Q: What is the target? Its sequence and that of the starting binder, an antibody Fv, are below.
Target: MTTSISISRPTLNSIAERLAAIERDISSTRVPVLDSLLTPPALAGQLDVTERTLSEWRITGRGPAFIRLGKTVRYRSAAVEAWLLSQEHRSTSEEVRY
Starting VH and VL: VH: QVQLQQSGSELVRPGASVKLSCKASGYSDTDLAIHWVKQRPGQGLEWIGTIDLIDGDTYYDEKFKNKATLTVDTSSSTAFMQLSSLTSEDSAVYFCTRRVVDSGTNLPYDYWGQGTLVTVSA VL: QAVVTQESALTTSPGETVTLTCRSSTGAVTTNNYVNWVQEKPDHFFTGLIGDTSNRVPGVPARFSGSLIGHKAALTITGAQTEDESVYFCALWVNFRQVFGGGTKLTVL

A: It is a helix-turn-helix transcriptional regulator from Micrococcales, possibly just one domain of it. Such proteins typically bind DNA. Residues are numbered sequentially along each chain.

Q: Where does the binder sit, and how firm is this?

A: VH covers a helix from Arg52 to Thr60, then Phe66, Arg68 and Lys71. VL covers Arg62, Gly63, Trp83 and Gln87. The site is rich in positive charge, with Ile59 as a greasy spot in the middle. Everything said here about structure or binding comes from computed predictions, not from measurement.

Q: First step. VH Tyr59 packs against target Glu56 and Thr60. True or false: Tyr59→Leu in VH is predicted to boost affinity for the target?

A: False; predicted affinity goes down, and the template stays as it was. The variant's pose is too uncertain to read new contacts from. Leu lacks both the ring and the hydroxyl of Tyr, which probably suits polar Glu56 and Thr60 less well.

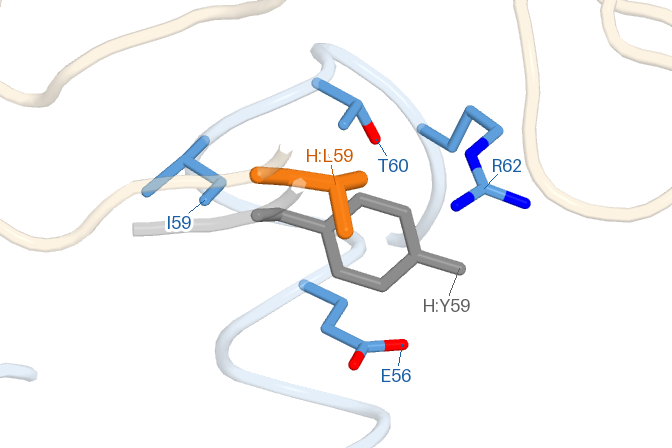
Tyr59→Leu in VH, with the old side chain gray, the new one orange, and target residues Glu56, Ile59, Thr60 and Arg62 blue. Dashes in these pictures mark polar contacts in a single prediction; the discussion ignores those that don't recur across predictions.

Q: Next, three substitutions together: Tyr59→Phe in VH, with Thr31→Leu and Tyr34→Phe in VL. VL Thr31 only grazes Ser86, while VL Tyr34 packs on Arg62 and hydrogen-bonds to Trp83 and to the backbone of Gly63. Is this variant predicted to be a stronger binder than the template?

A: No, it is predicted to be much weaker, and the template stands. Again no reliable pose emerges. Both Tyr→Phe changes remove a hydroxyl, a likely cost, but the three effects can't be separated.

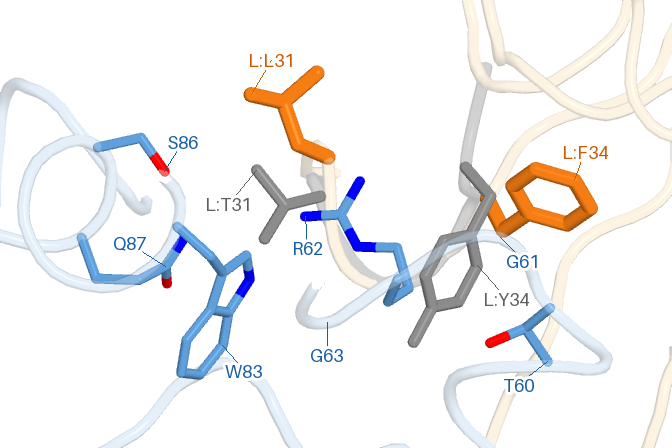
Tyr34→Phe and Thr31→Leu in VL, near target residues Arg62, Gly63, Trp83, Ser86 and Gln87.

Q: Now Asp52→Val and Tyr59→Leu in VH, with Trp93→Gly in VL. Asp52 packs on Ile59 and forms a salt bridge with Arg68; Trp93 packs on Thr60 and Arg62. Does this variant enhance predicted binding?

A: No, it reduces predicted binding, so nothing is carried forward. The new contacts can't be read with confidence. Gly has no side chain to replace the broad surface of Trp, which may be part of the loss, though the blame can't be divided.

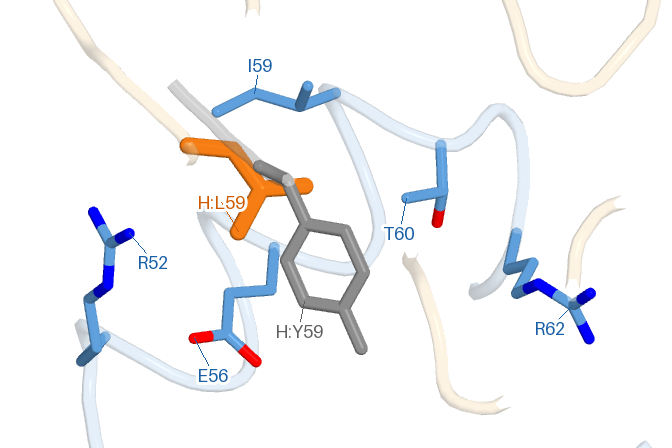
Tyr59→Leu in VH, from the triple variant, near target residues Arg52, Glu56, Ile59, Thr60 and Arg62.

Q: VH Asp57 hydrogen-bonds to Ser55. True or false: Asp57→Ile in VH is predicted to boost affinity?

A: True, predicted affinity goes up, and Ile57 joins the template. Ile57 packs on Arg52 instead, and VH Arg99, already on Gly61, now also reaches Thr60. The added nonpolar surface is probably worth more here than the single hydrogen bond.

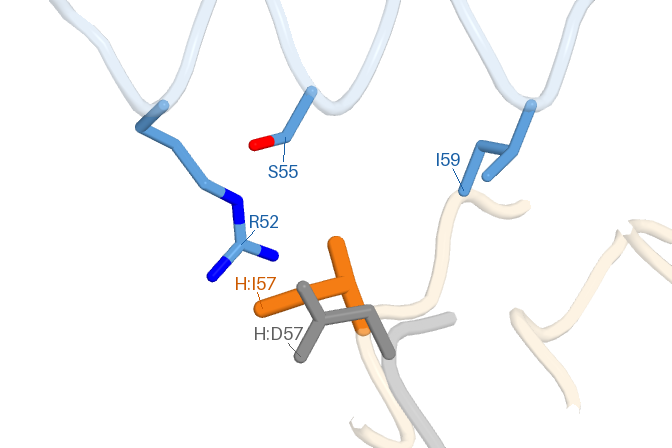
Asp57→Ile in VH, near target residues Arg52, Ser55 and Ile59.

Q: That Arg99, on Thr60 and Gly61, is next. Is the Arg99→Phe variant in VH predicted to be a stronger binder than the template?

A: No, weaker, by prediction; Arg99 stays. Phe99 finds no lasting contact with the target, and that loss likely explains the drop. Why the ring fails to settle isn't clear from the contacts.

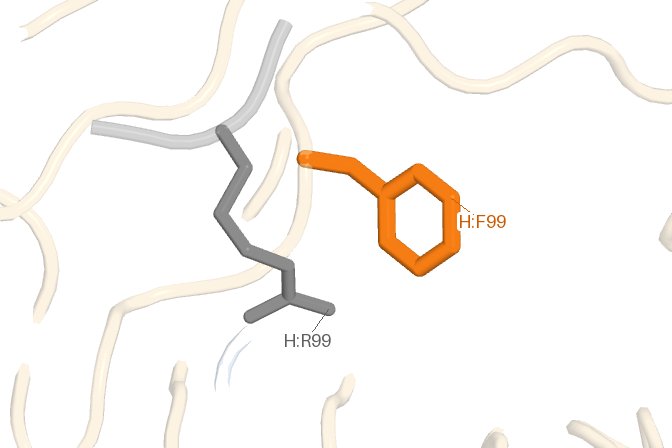
Arg99→Phe in VH, with the old binder laid onto the new pose; no target residue is close enough to be drawn.

Q: Another set of three: Asp29→Glu and Tyr59→Ala in VH, and Asn32→Thr in VL. Asp29 lightly touches Arg68 and Gly70, Tyr59 still packs on Glu56 and Thr60, and VL Asn32 packs on and hydrogen-bonds to Gln87. Does this variant enhance predicted binding?

A: No, it reduces predicted binding, and the template is unchanged. Glu29 has no stable contact, Ala59 merely brushes Ile59 and Thr60, and Thr32 keeps its packing on Gln87 without the hydrogen bond. VL Thr31 gains Ser86, but VH Ile57 and Thr58 both lose Arg52, and VH Leu32 loses Ile59. Ala is probably too small to fill in for Tyr, though its share is unknown.

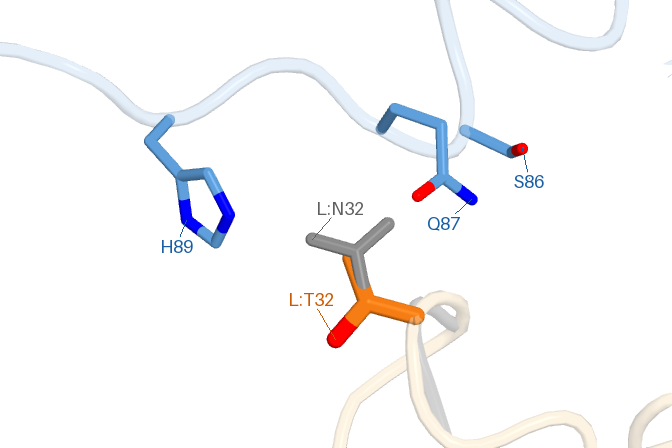
Asn32→Thr in VL, with the old binder laid onto the new pose, near target residues Ser86, Gln87 and His89.

Q: Now Asp52→Gly and Ile54→Leu in VH, and Asn32→Met in VL. Asp52 has its salt bridge with Arg68 and packing on Ile59, Ile54 packs on Lys71, and Asn32 holds Gln87 as before. True or false: this variant is predicted to have higher affinity?

A: True, predicted affinity goes up, and all three substitutions enter the template. Gly52 just grazes Ile59, while Leu54 and Met32 keep their packing on Lys71 and Gln87. Elsewhere, the backbone of VH Asp29 now hydrogen-bonds to Arg68 and VH Asp55 hydrogen-bonds to Ser55, while Leu32 loses Ile59. These new bonds may offset the lost salt bridge, but no single substitution can take the credit.

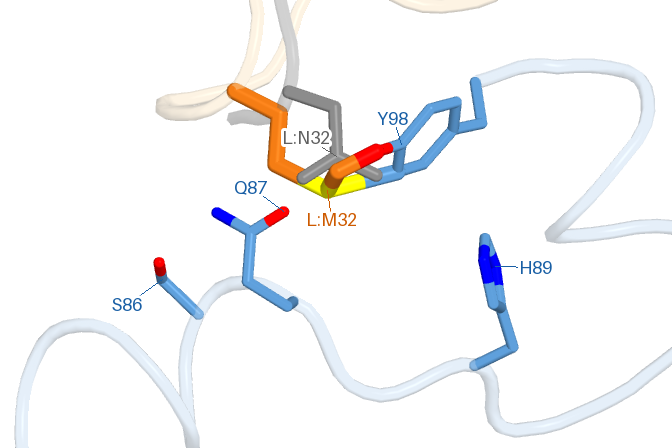
Asn32→Met in VL, near target residues Ser86, Gln87, His89 and Tyr98.

Q: Next, Asp29→Phe and Asn106→His, both in VH. Asp29 has that backbone bond to Arg68 and packs on Gly70; Asn106 packs on Gly61. Is this variant predicted to be a stronger binder than the template?

A: No, it is predicted to be weaker, and the template holds. His106 gains packing on Arg62 and Ala65 and a hydrogen bond to the backbone of Gly63, and Ile57 reaches Ile59. Phe29, however, has no lasting contact. Losing the hold on Arg68 and Gly70 probably outweighs those gains.

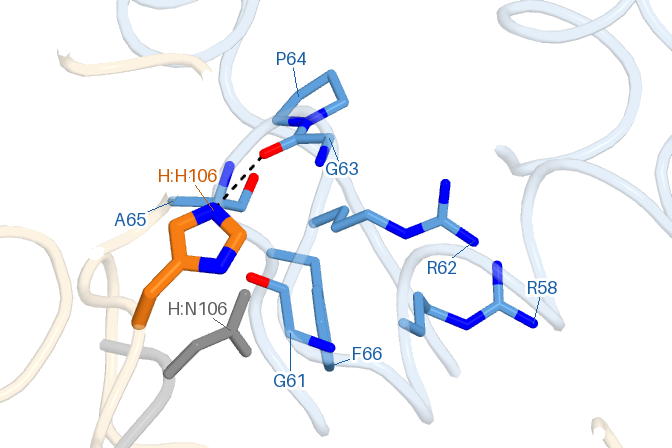
Asn106→His in VH, near target residues Gly61, Arg62, Gly63, Ala65 and Phe66.

Q: Three in VH: Gly52→Val, Arg99→Thr and Asn106→Ser. Gly52 grazes Ile59, Arg99 packs on Thr60 and Gly61, and Asn106 on Gly61. Does this variant enhance predicted binding?

A: No, it sharply reduces predicted binding; none is kept. The pose is too doubtful to interpret. Thr and Ser are shorter than the residues they replace and may leave Gly61 poorly covered, but the contributions are mixed.

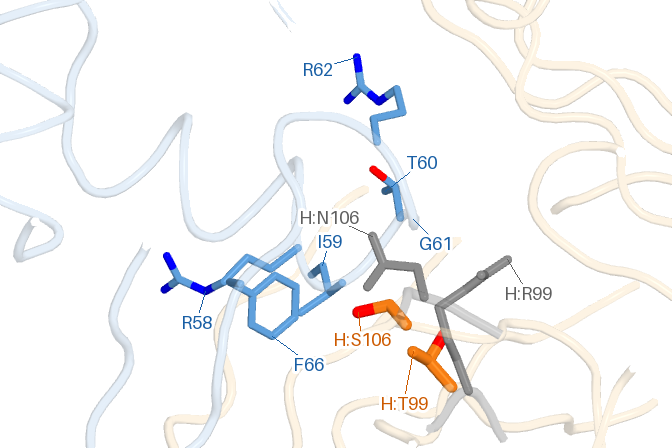
Asn106→Ser and Arg99→Thr in VH, with the variant laid onto the earlier design's pose, near target residues Ile59, Thr60, Gly61 and Arg62.

Q: VH Leu32 packs on Phe66. True or false: Leu32→Phe in VH is predicted to boost affinity?

A: False; predicted affinity goes down, and Leu32 remains. Phe32 makes no stable contact, and Asp55 loses Ser55, although Ile57 gains Ile59. The bulkier ring probably doesn't fit where Leu does.

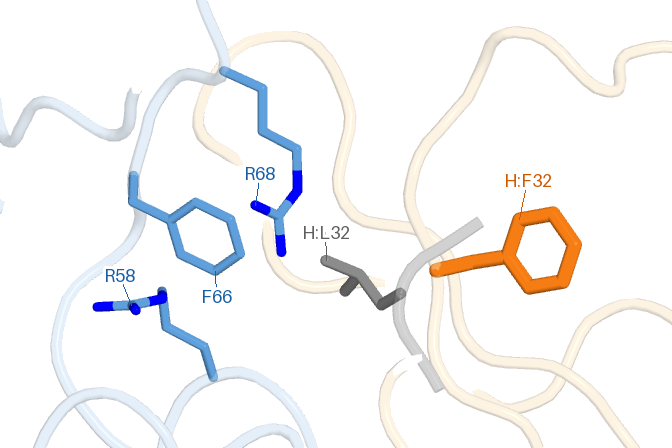
Leu32→Phe in VH, near target residues Arg58, Phe66 and Arg68.

Q: Now Thr50→Ile and Leu54→Tyr in VH, with Gly27→Phe in VL. Thr50 packs on Ile59, Leu54 on Lys71, and Gly27 has no stable contact. Is this variant predicted to be a stronger binder than the template?

A: No, much weaker, by prediction, and the template stays. No trustworthy pose results. All three new side chains are larger, so crowding is a plausible cause, but which one matters is unknown.

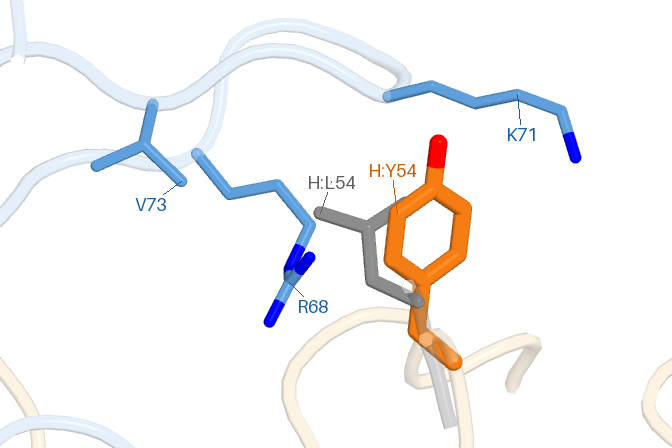
Leu54→Tyr in VH, near target residues Arg68, Lys71 and Val73.

Q: Leu32→Pro and Ile51→Met, both in VH. Leu32 packs on Phe66; Ile51 has no stable contact. Does this variant enhance predicted binding?

A: No, it reduces predicted binding, and neither is adopted. Neither new residue holds the target. VH Asp31 gains a salt bridge with Arg68 and Ile57 gains Ile59, but Asp29 loses Arg68, Asp55 loses Ser55 and Thr58 loses Arg52. Rigid Pro may disturb its loop, though Met51 could contribute.

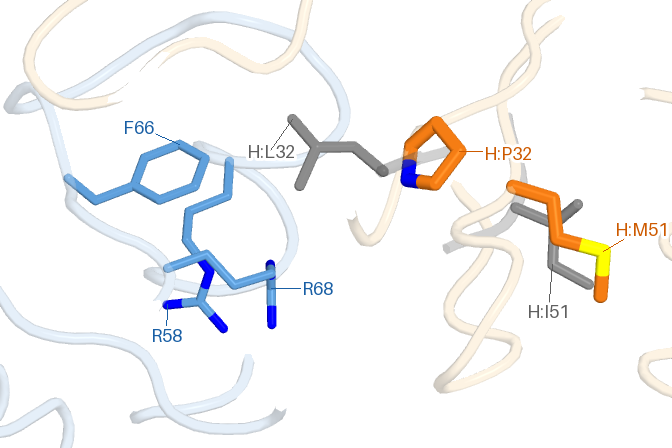
Leu32→Pro and Ile51→Met in VH, near target residues Arg58, Phe66 and Arg68.

Q: Ala33→Leu and Asn106→Met in VH, with Trp93→Tyr in VL. Ala33 packs on Ile59, Asn106 on Gly61, and Trp93 on Thr60 and Arg62. True or false: this variant is predicted to have higher affinity?

A: False; predicted affinity falls heavily, and the template is kept. The pose can't be trusted. Leu is bulkier than Ala and may crowd Ile59, but the other two changes may be as much to blame.

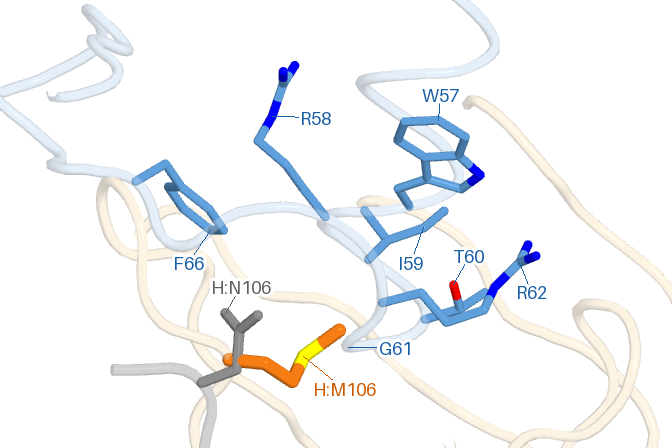
Asn106→Met in VH, with the variant laid onto the earlier design's pose, near target residues Ile59, Thr60, Gly61 and Arg62.

Q: Thr50→Phe in VH with Tyr34→Ser in VL. Thr50 packs on Ile59; Tyr34 has Arg62, Gly63 and Trp83. Is this variant predicted to be a stronger binder than the template?

A: No, it is predicted to be far weaker, so both old residues stay. No dependable pose is found. Ser is probably too small to replace Tyr, and Phe may be too large for its spot, with no way to weigh the two.

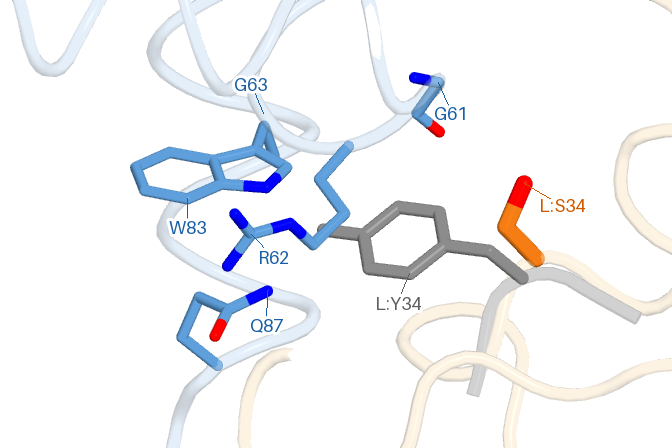
Tyr34→Ser in VL, with the variant laid onto the earlier design's pose, near target residues Gly61, Arg62, Gly63, Trp83 and Gln87.

Q: Arg99→Phe in VH returns, now on the newer template and paired with Phe96→Asn in VL. Arg99 packs on Thr60 and Gly61; Phe96 has no stable contact. Does this variant enhance predicted binding?

A: Yes, it enhances predicted binding, and both enter the template. Phe99 packs on Ile59, Thr60 and Gly61, and Asn96 hydrogen-bonds to Arg62. Ile57 adds Ser55, and Asn106 trades its packing on Gly61 for a hydrogen bond to that residue's backbone, while VH Val101 loses Phe66. Polar Asn probably suits Arg62 better than Phe did. Whether Asn96 or the newer template lets Phe99 settle is not resolved.

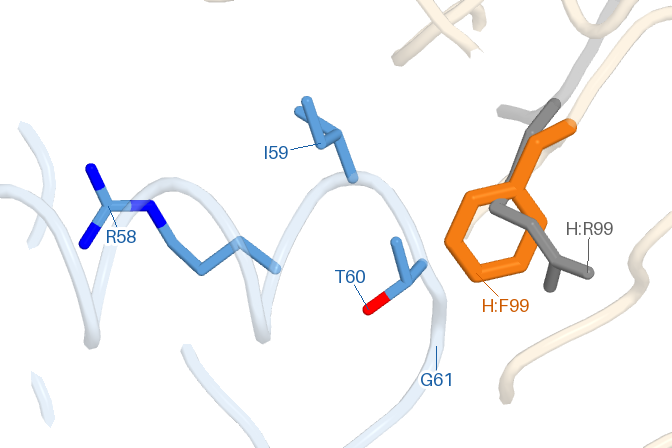
Arg99→Phe in VH, near target residues Arg58, Ile59, Thr60 and Gly61.

Q: Which design is best overall?

A: This last template. It carries Gly52, Leu54, Ile57 and Phe99 in VH, and Met32 and Asn96 in VL. It is predicted to be far better than the start, with moderate confidence in its interface.
Final VH and VL: VH: QVQLQQSGSELVRPGASVKLSCKASGYSDTDLAIHWVKQRPGQGLEWIGTIGLLDGITYYDEKFKNKATLTVDTSSSTAFMQLSSLTSEDSAVYFCTRFVVDSGTNLPYDYWGQGTLVTVSA VL: QAVVTQESALTTSPGETVTLTCRSSTGAVTTMNYVNWVQEKPDHFFTGLIGDTSNRVPGVPARFSGSLIGHKAALTITGAQTEDESVYFCALWVNNRQVFGGGTKLTVL

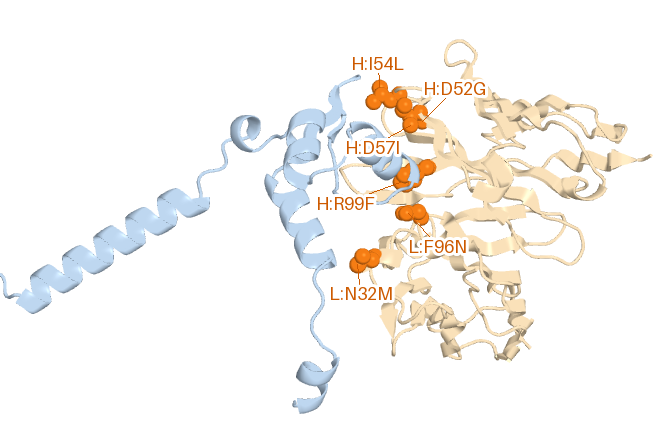
The whole final complex, target pale blue and binder pale orange, with side chains that differ from the start as orange spheres.

Q: What does this target want from a binder?

A: The predictions favor a snug, mostly uncharged surface around Ile59, Thr60 and Gly61, with polar groups at the edges. In VH, they favor keeping Tyr59, since Leu alone lowers the prediction and Phe and Ala fall in mixed sets. They favor Ile at 57, the clearest single gain, and Leu at 32, where Phe alone loses.

The rest is less certain, because edits came together. Small Ala33 and Thr50 seem to suit Ile59, and larger replacements are best avoided. Position 52 does well as Gly but not as Val. Asp29 looks worth keeping for Arg68, as does Asn106 for Gly61. Phe99 is favored only in the newer template alongside VL Asn96.

In VL, the predictions favor Tyr34, with its ring and hydroxyl, for Arg62, Gly63 and Trp83, and Trp93 for Thr60 and Arg62. Met32 works against Gln87, and a polar Asn96 can meet Arg62.